# Fitting a nanobody to a helical face of ATP synthase subunit delta

This site asks a binder to cover greasy side chains while accommodating the charges around them. The target is ATP synthase subunit delta from a Spirochaetota bacterium, and its helices present Ile37, Phe61, Pro68 and Tyr69 alongside Lys36, Glu40, Glu57 and Glu60.

Target sequence: MSGRLVVKRYVHALFDVAEEASVLDEVKGDIAILAKILAEAPQIRNYCLSPHNNRSEEKEFVETAFVPYLHEFTGRMILVFCENGRLAGIPLIPAAFSELLEIKGDTISAVLESAAELSPETIDEIVSRLEKHSGKKVRMEARILPKLLGGFRITRQNRILDLSVSGRIKKLRMLLKQG

Starting nanobody: DVQLVESGGGLVQAGGSLRLSCAASGFPFLFVHMYWGRQAPGKGREWVSGILADGDTTAYASSVKGRFTISRDNAKNTLYLQMNNLKPEDTALYYCVKGLLFDLGGRRRKDLNIYWGQGTQVTVSS

Predicted starting complex, target first:
């Protein structure tokens, strides 16, 4: 399993625990603190990336370099990284957390392109279906593209949603033609 | 302004000892975690040792553990590194590092740049 996938799994778990405990804002601040330490203290970043043979010394390092600045939950995750010999994953945490925040955001932006103008009622139905599918609010911008070979297409600005919605778009298009 | 002034370096024979000092000013030293780093010729910066503001919680790189002792005097705003049984591979520019500072009352805040001094040279001859 790649080190990046492992980091994403831990970060997802941290997010879930922090949200349940109502300390997500504190954990977001912790991620900023980690990023700042890693950017401003090359010796600390270099320690994380270097090979090590002693878990006890690695634990002492993180308990000095990272844990004292962090909320208990974030610090616990760092200690788990240490216990599992994944210190090199720590520099990956800020990017992984940012990706998770984009996925968990409340709003998805999408562009609806159609050969002819669609009624407001039709646009509202399309938005409602996408919201049910994603579980998030959808902000839709409608454009007319006269050379479009189909009736319409929907393009996401978030690539993850494009993959999950393509099959449902075909089904939704069929429903609109019937109604 | 934050200032960190290292001293105590020099030329020493292998097996010898040196004591480095870092005089700190421009920040509330009592509340700040401190570190020693070093940079050998042609190599990247290396973390050597750290000490929390409490003066009791310490950590060391494996290459120096048992030979080096970090300490601090919060009344004098001074960080120390006692280096015993020095080896040629300990030859480097040694510098102290100021960690991040939390605000009054210990609440998390992200002021708080990390600073390091210009360093003091330690050269260990065989």
């Amino acid at each position: 399993m790649s080190g990046r996938l492992v980091v994403k799994r831990y970060v997802h778990a941290l997010f879930d625990v922090a949200e349940e405990a109502s300390v997500l804002d504190e954990v977001k601040g912790d991620i900023a603190i980690l990023a700042k330490i890693l950017a401003e203290a090359p010796q600390i970043r270099n320690y994380c990336l270097s090979p090590h043979n002693n878990r006890s010394e690695e634990k002492e390092f993180v308990e000095t370099a990272f844990v004292p600045y962090l909320h208990e939950f974030t610090g616990r995750m760092i200690l788990v990284f240490c216990e599992n010999g994944r210190l090199a994953g720590i520099p990956l945490i800020p990017a992984a957390f940012s990706e998770l925040l984009e996925i968990k955001g409340d709003t998805i932006s999408a562009v609806l392109e159609s050969a002819a103008e669609l009624s407001p009622e039709t646009i509202d139905e399309i938005v409602s279906r996408l919201e049910k599918h994603s579980g998030k609010k959808v902000r839709m911008e409608a454009r007319i593209l006269p050379k479009l070979l189909g009736g319409f297409r929907i393009t996401r600005q978030n690539r993850i949603l494009d993959l999950s919605v393509s099959g449902r778009i075909k089904k939704l298009r069929m429903l609109l033609k019937q109604g | 302004d934050v200032q960190l002034v290292e001293s105590g370096g020099g030329l020493v024979q292998a097996g010898g000892s040196l004591r480095l000092s870092c005089a700190a000013s421009g920040f509330p030293f009592l509340f700040v975690h401190m570190y020693w780093g070093r940079q050998a010729p042609g190599k990247g910066r290396e973390w050597v040792s750290g000490i929390l503001a409490d003066g009791d919680t310490t950590a060391y790189a494996s290459s120096v553990k048992g030979r080096f002792t970090i300490s601090r005097d919060n009344a004098k705003n001074t960080l120390y590194l006692q280096m015993n049984n020095l080896k040629p591979e300990d030859t480097a520019l040694y510098y102290c590092v100021k960690g991040l500072l939390f605000d009054l009352g210990g609440r998390r805040r992200k002021d708080l740049n990390i600073y390091w001094g210009q360093g003091t040279q330690v050269t260990v001859s065989s």

All structures and binding changes here come from computer prediction, with nothing measured at the bench. Numbering runs sequentially along each chain and follows no antibody scheme. Each mutant is built from and compared with the template, meaning the best design so far.

## CDR3 and the patch around target Ile37

L100A shortens a CDR3 leucine that rests against target Lys36, Ile37 and Tyr69, with a backbone hydrogen bond to that tyrosine. Predicted binding is far weaker, and the mutant cannot be placed reliably on the target. Alanine is probably too small to fill the space between those side chains.

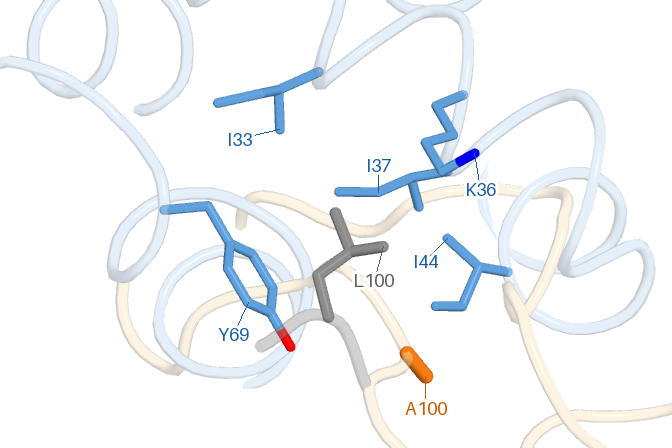
L100A on the template's pose near target Lys36, Ile37 and Tyr69, with the old side chain gray, the new one orange and target residues blue. In every panel, a dashed line is a polar contact in that particular model; the text counts only contacts that most of the models share.

K110E reverses the charge of a CDR3 residue that has no lasting contact with the target. The mutant ranks higher and becomes the template. Glutamate finds no regular partner either, so contacts don't explain the gain. It may ease repulsion within the binder's run of Arg107, Arg108 and Arg109.

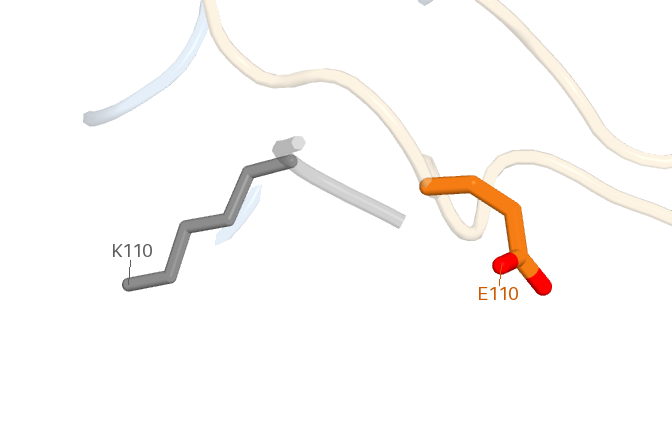
K110E, with the old binder laid onto the new pose and no target residue close enough to draw.

L100Q puts an amide where the template's leucine meets target Ile37 and Tyr69. The modelled interaction gets much weaker, leaving no dependable binding mode. Glutamine has roughly the bulk that alanine lacks, which suggests that the position needs nonpolar character as well as size.

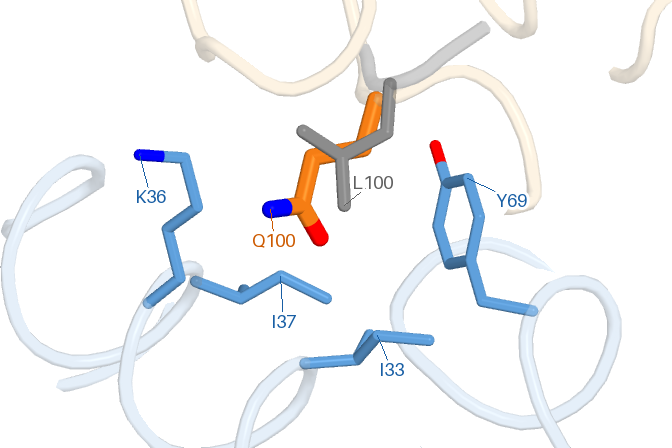
L100Q on the template's pose, beside target Ile33, Lys36, Ile37 and Tyr69.

I114L moves the branch point of a CDR3 side chain lying against target Ile37 and Glu40, where its backbone also hydrogen-bonds to Glu40. This is predicted to destabilize the complex. Leucine touches target Glu40 and Ala41 but loses Ile37 and the hydrogen bond, while binder Trp116 leaves target Pro42. Branching close to the backbone seems to suit this spot.

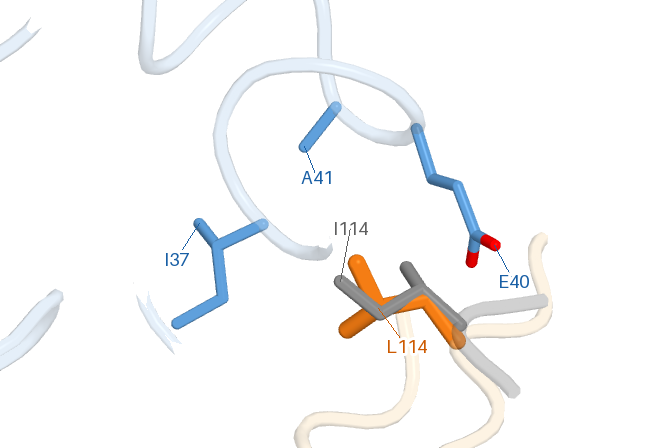
I114L beside target Ile37, Glu40 and Ala41.

## CDR1

H33D places an acid where the binder's histidine leans on target Pro68 and Tyr69. The mutant ranks far lower, with no trustworthy placement. A ring can lie against proline and tyrosine, whereas aspartate probably offers too little surface and is costly to strip of water.

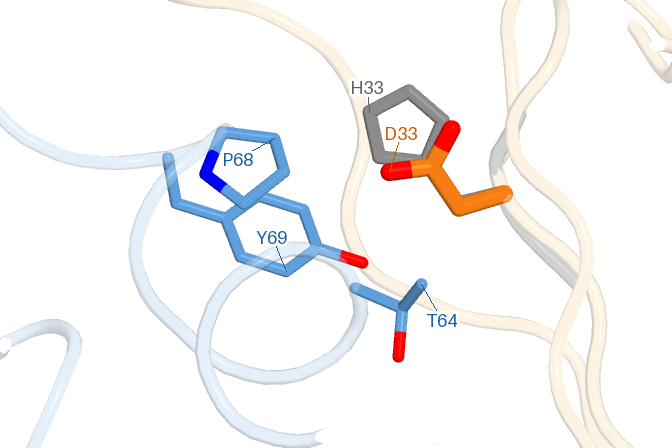
H33D on the template's pose, near target Thr64, Pro68 and Tyr69.

L30K gives a charge to a CDR1 position that makes no consistent target contact. Predicted binding is stronger, so the substitution joins K110E in the template. The lysine gains no steady partner, and binder Trp116 loses its contact with target Pro42, so the contacts offer no explanation. An exposed position may simply suit a polar residue.

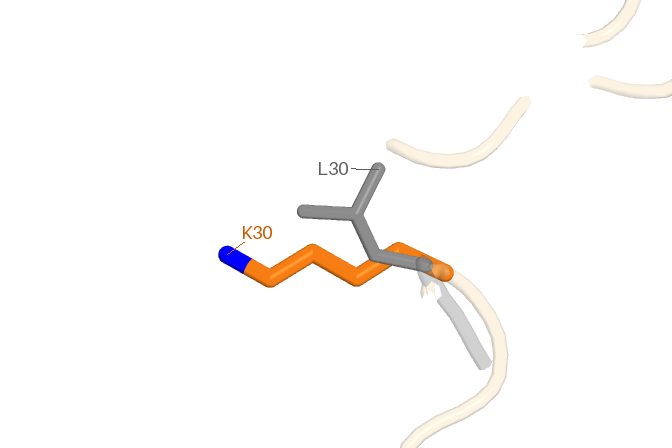
L30K, with no target residue near enough to be shown.

## CDR3 near target Ile33 and Lys36

L112K replaces a CDR3 leucine that only grazes target Lys36. The substitution is predicted to destabilize the complex severely, and no convincing arrangement emerges. Repulsion between the lysines is plausible, although the leucine could also be supporting its own loop.

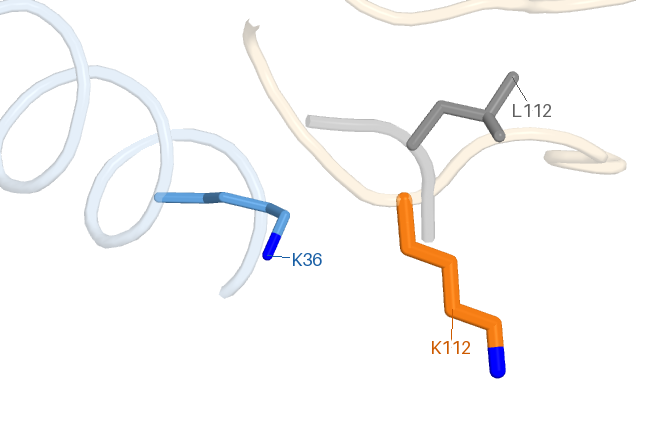
L112K next to target Lys36.

R109K keeps the charge of a CDR3 arginine that forms a salt bridge with target Asp30 and touches Ile33. Predicted binding is essentially unchanged, and the template keeps arginine. Lysine holds neither contact. Meanwhile, binder Tyr35 leaves target Gln43, settles against Ala65, and hydrogen-bonds to Tyr69 and the Thr64 backbone. Either these changes offset each other or the salt bridge contributes little.

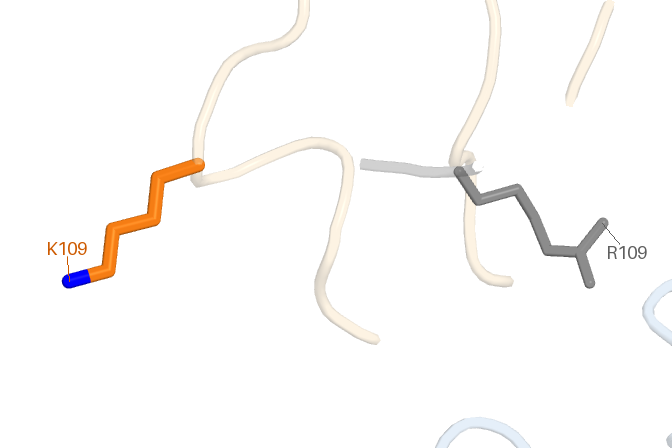
R109K, with the old binder superposed on the new pose and no target residue within drawing range.

R109P swaps that same arginine, with its links to target Asp30 and Ile33, for proline. The modelled interaction gets stronger, and this mutant is the new template. Proline has no persistent target contact. Binder Tyr35 gains the same contacts as in R109K, this time leaving target Ile44 as well as Gln43. Since a similar shift brings no net gain with lysine, the likelier cause is proline restricting CDR3 to a useful shape.

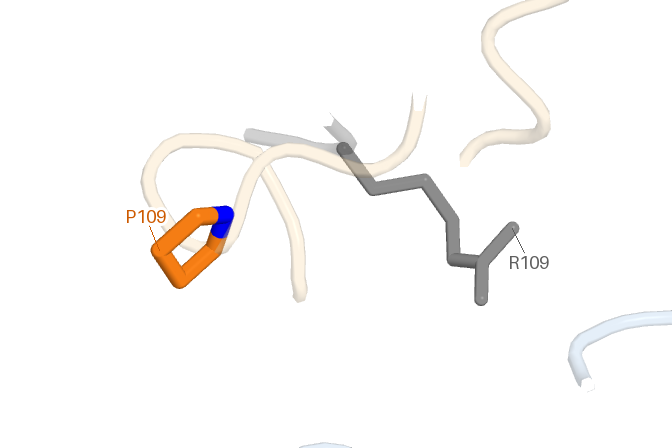
R109P, with the old binder placed on the new pose and no target residue close enough to appear.

## CDR2 and target Thr64

L52I rebranches a CDR2 leucine that spans target Thr64 and Pro68. The mutant ranks lower. Isoleucine keeps only Thr64, and binder Tyr35 loses its hydrogen bond to that residue's backbone while picking up target Ile44. Leucine's more distant fork apparently supplies the reach to Pro68.

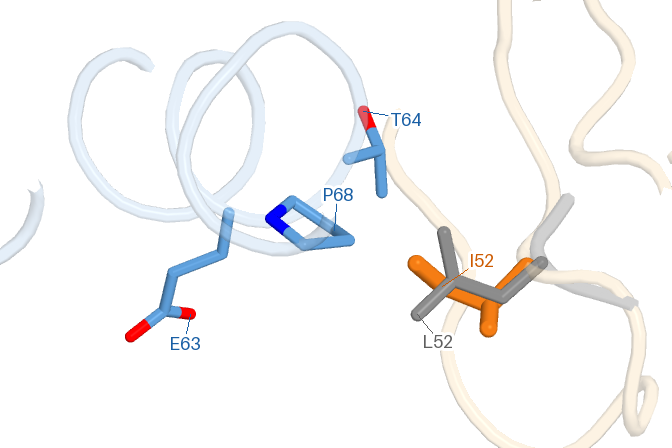
L52I with target Glu63, Thr64 and Pro68.

## Along the CDR3 loop

I114L is now made in the template carrying L30K, R109P and K110E, where the isoleucine touches target Ile37, Glu40 and Ala41 and has a backbone hydrogen bond to Glu40. Predicted binding is much weaker, and the model finds no reliable pose. The penalty exceeds the earlier one, perhaps because a loop containing proline has less freedom to adjust.

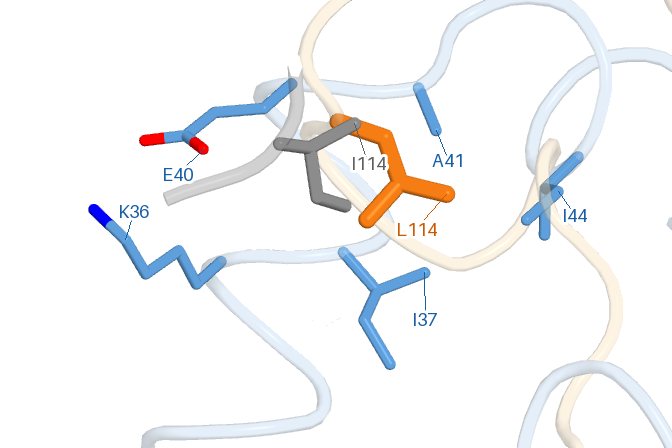
I114L on the template's pose, with nearby target residues including Ile37, Glu40 and Ala41.

R107L makes a CDR3 arginine with no regular target partner nonpolar. This mutant ranks far lower and has no well-defined placement. No lost contact of the arginine accounts for that. It may shape the loop, or be drawn from a distance toward target Glu60 and Glu63.

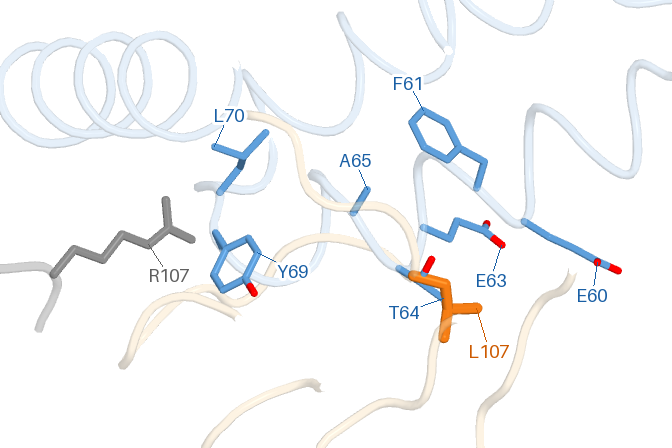
R107L on the template's pose, near target residues including Glu60, Glu63, Thr64 and Tyr69.

L112Q introduces a neutral amide at a CDR3 position whose backbone now hydrogen-bonds to target Lys36. The modelled interaction gets weaker, although that bond survives. Repulsion alone therefore cannot explain both this result and L112K. Leucine's nonpolar bulk probably helps organize the loop, with a positive charge adding a further penalty.

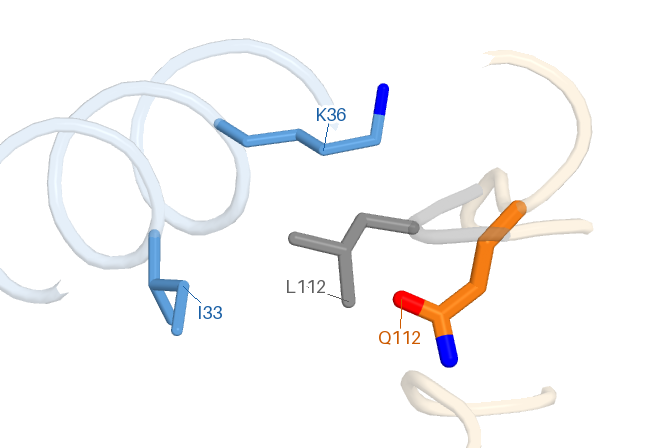
L112Q beside target Ile33 and Lys36.

L100A, repeated in the current template, trims the leucine that contacts target Ile37 and Tyr69 and bonds to the latter through its backbone. Predicted binding is again far weaker, without a credible pose. The substitutions accumulated elsewhere do not seem to relieve the need for this side chain.

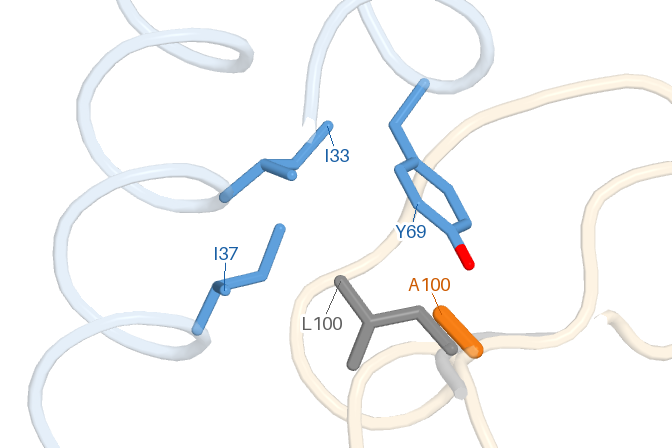
L100A with target Ile33, Ile37 and Tyr69.

I114R brings a long, positive side chain to the binder position nestled among target Ile37, Glu40 and Ala41. It is predicted to destabilize the complex greatly, and the binder's position becomes uncertain. Arginine could in principle pair with Glu40, but together with the leucine results this points to a snug fit that depends on isoleucine's shape.

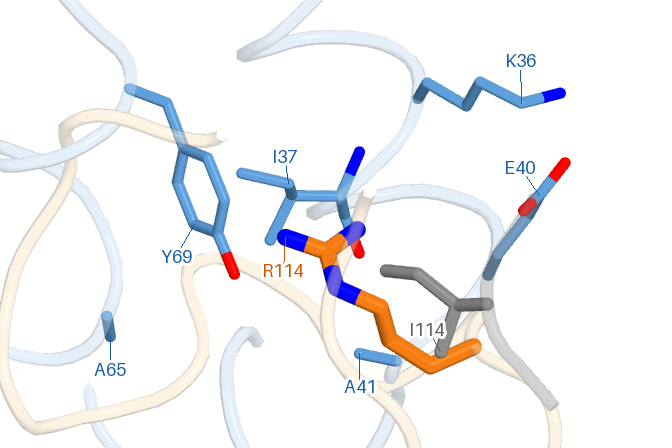
I114R on the template's pose, among target residues including Lys36, Ile37, Glu40 and Ala41.

R107Y puts an aromatic ring in place of binder Arg107, which has no sustained contact with the target. The modelled interaction gets much weaker. Tyrosine makes no steady contact either, leaving the cause unclear. With both leucine and tyrosine faring poorly, arginine's charge or hydrogen bonding probably matters more than its bulk.

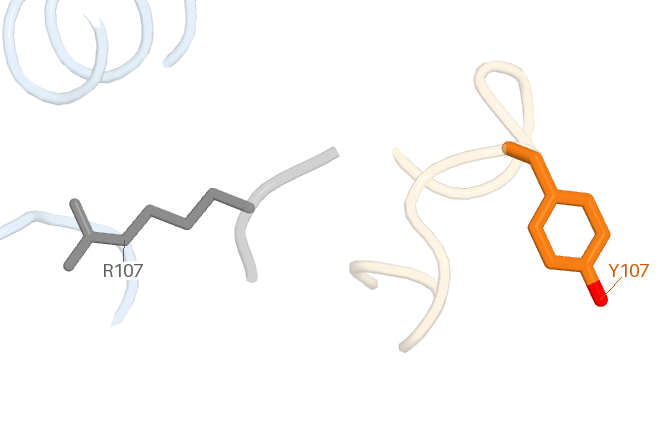
R107Y, with the old binder overlaid on the new pose and no target residue near enough to draw.

## The whole interface

The best design carries L30K, R109P and K110E. It ranks far higher than the starting nanobody, and its interface is predicted with moderate confidence.

Final sequence: DVQLVESGGGLVQAGGSLRLSCAASGFPFKFVHMYWGRQAPGKGREWVSGILADGDTTAYASSVKGRFTISRDNAKNTLYLQMNNLKPEDTALYYCVKGLLFDLGGRRPEDLNIYWGQGTQVTVSS

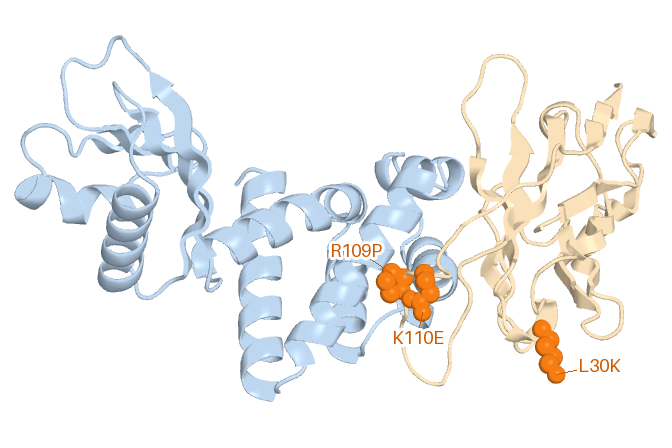
The final complex, with the target pale blue, the binder pale orange and side chains that differ from the start as orange spheres.

The predictions favor closely fitted nonpolar side chains at the center of this site: binder Leu100 on target Ile37 and Tyr69, binder Ile114 on target Ile37, Glu40 and Ala41, and binder Leu52 across target Thr64 and Pro68. They also prefer the ring of binder His33 to an acid against target Pro68 and Tyr69.

Several other contacts support the modelled interface but are untested by substitution. Binder Tyr35 hydrogen-bonds to target Thr64 and Tyr69, and framework Trp47 covers target Gln43, Tyr47 and Phe61. At the polar rim, binder Arg45, Ser62, Lys65 and Asn113 pair with target Asn46, Glu57, Glu60 and Lys36, respectively.

Away from direct side-chain contact, the predictions favor a binder with lysine at 30, proline at 109 and glutamate at 110, and with Arg107 and Leu112 retained. They argue against shrinking binder Leu100, putting polar or charged groups into the central patch, or treating leucine and isoleucine as interchangeable.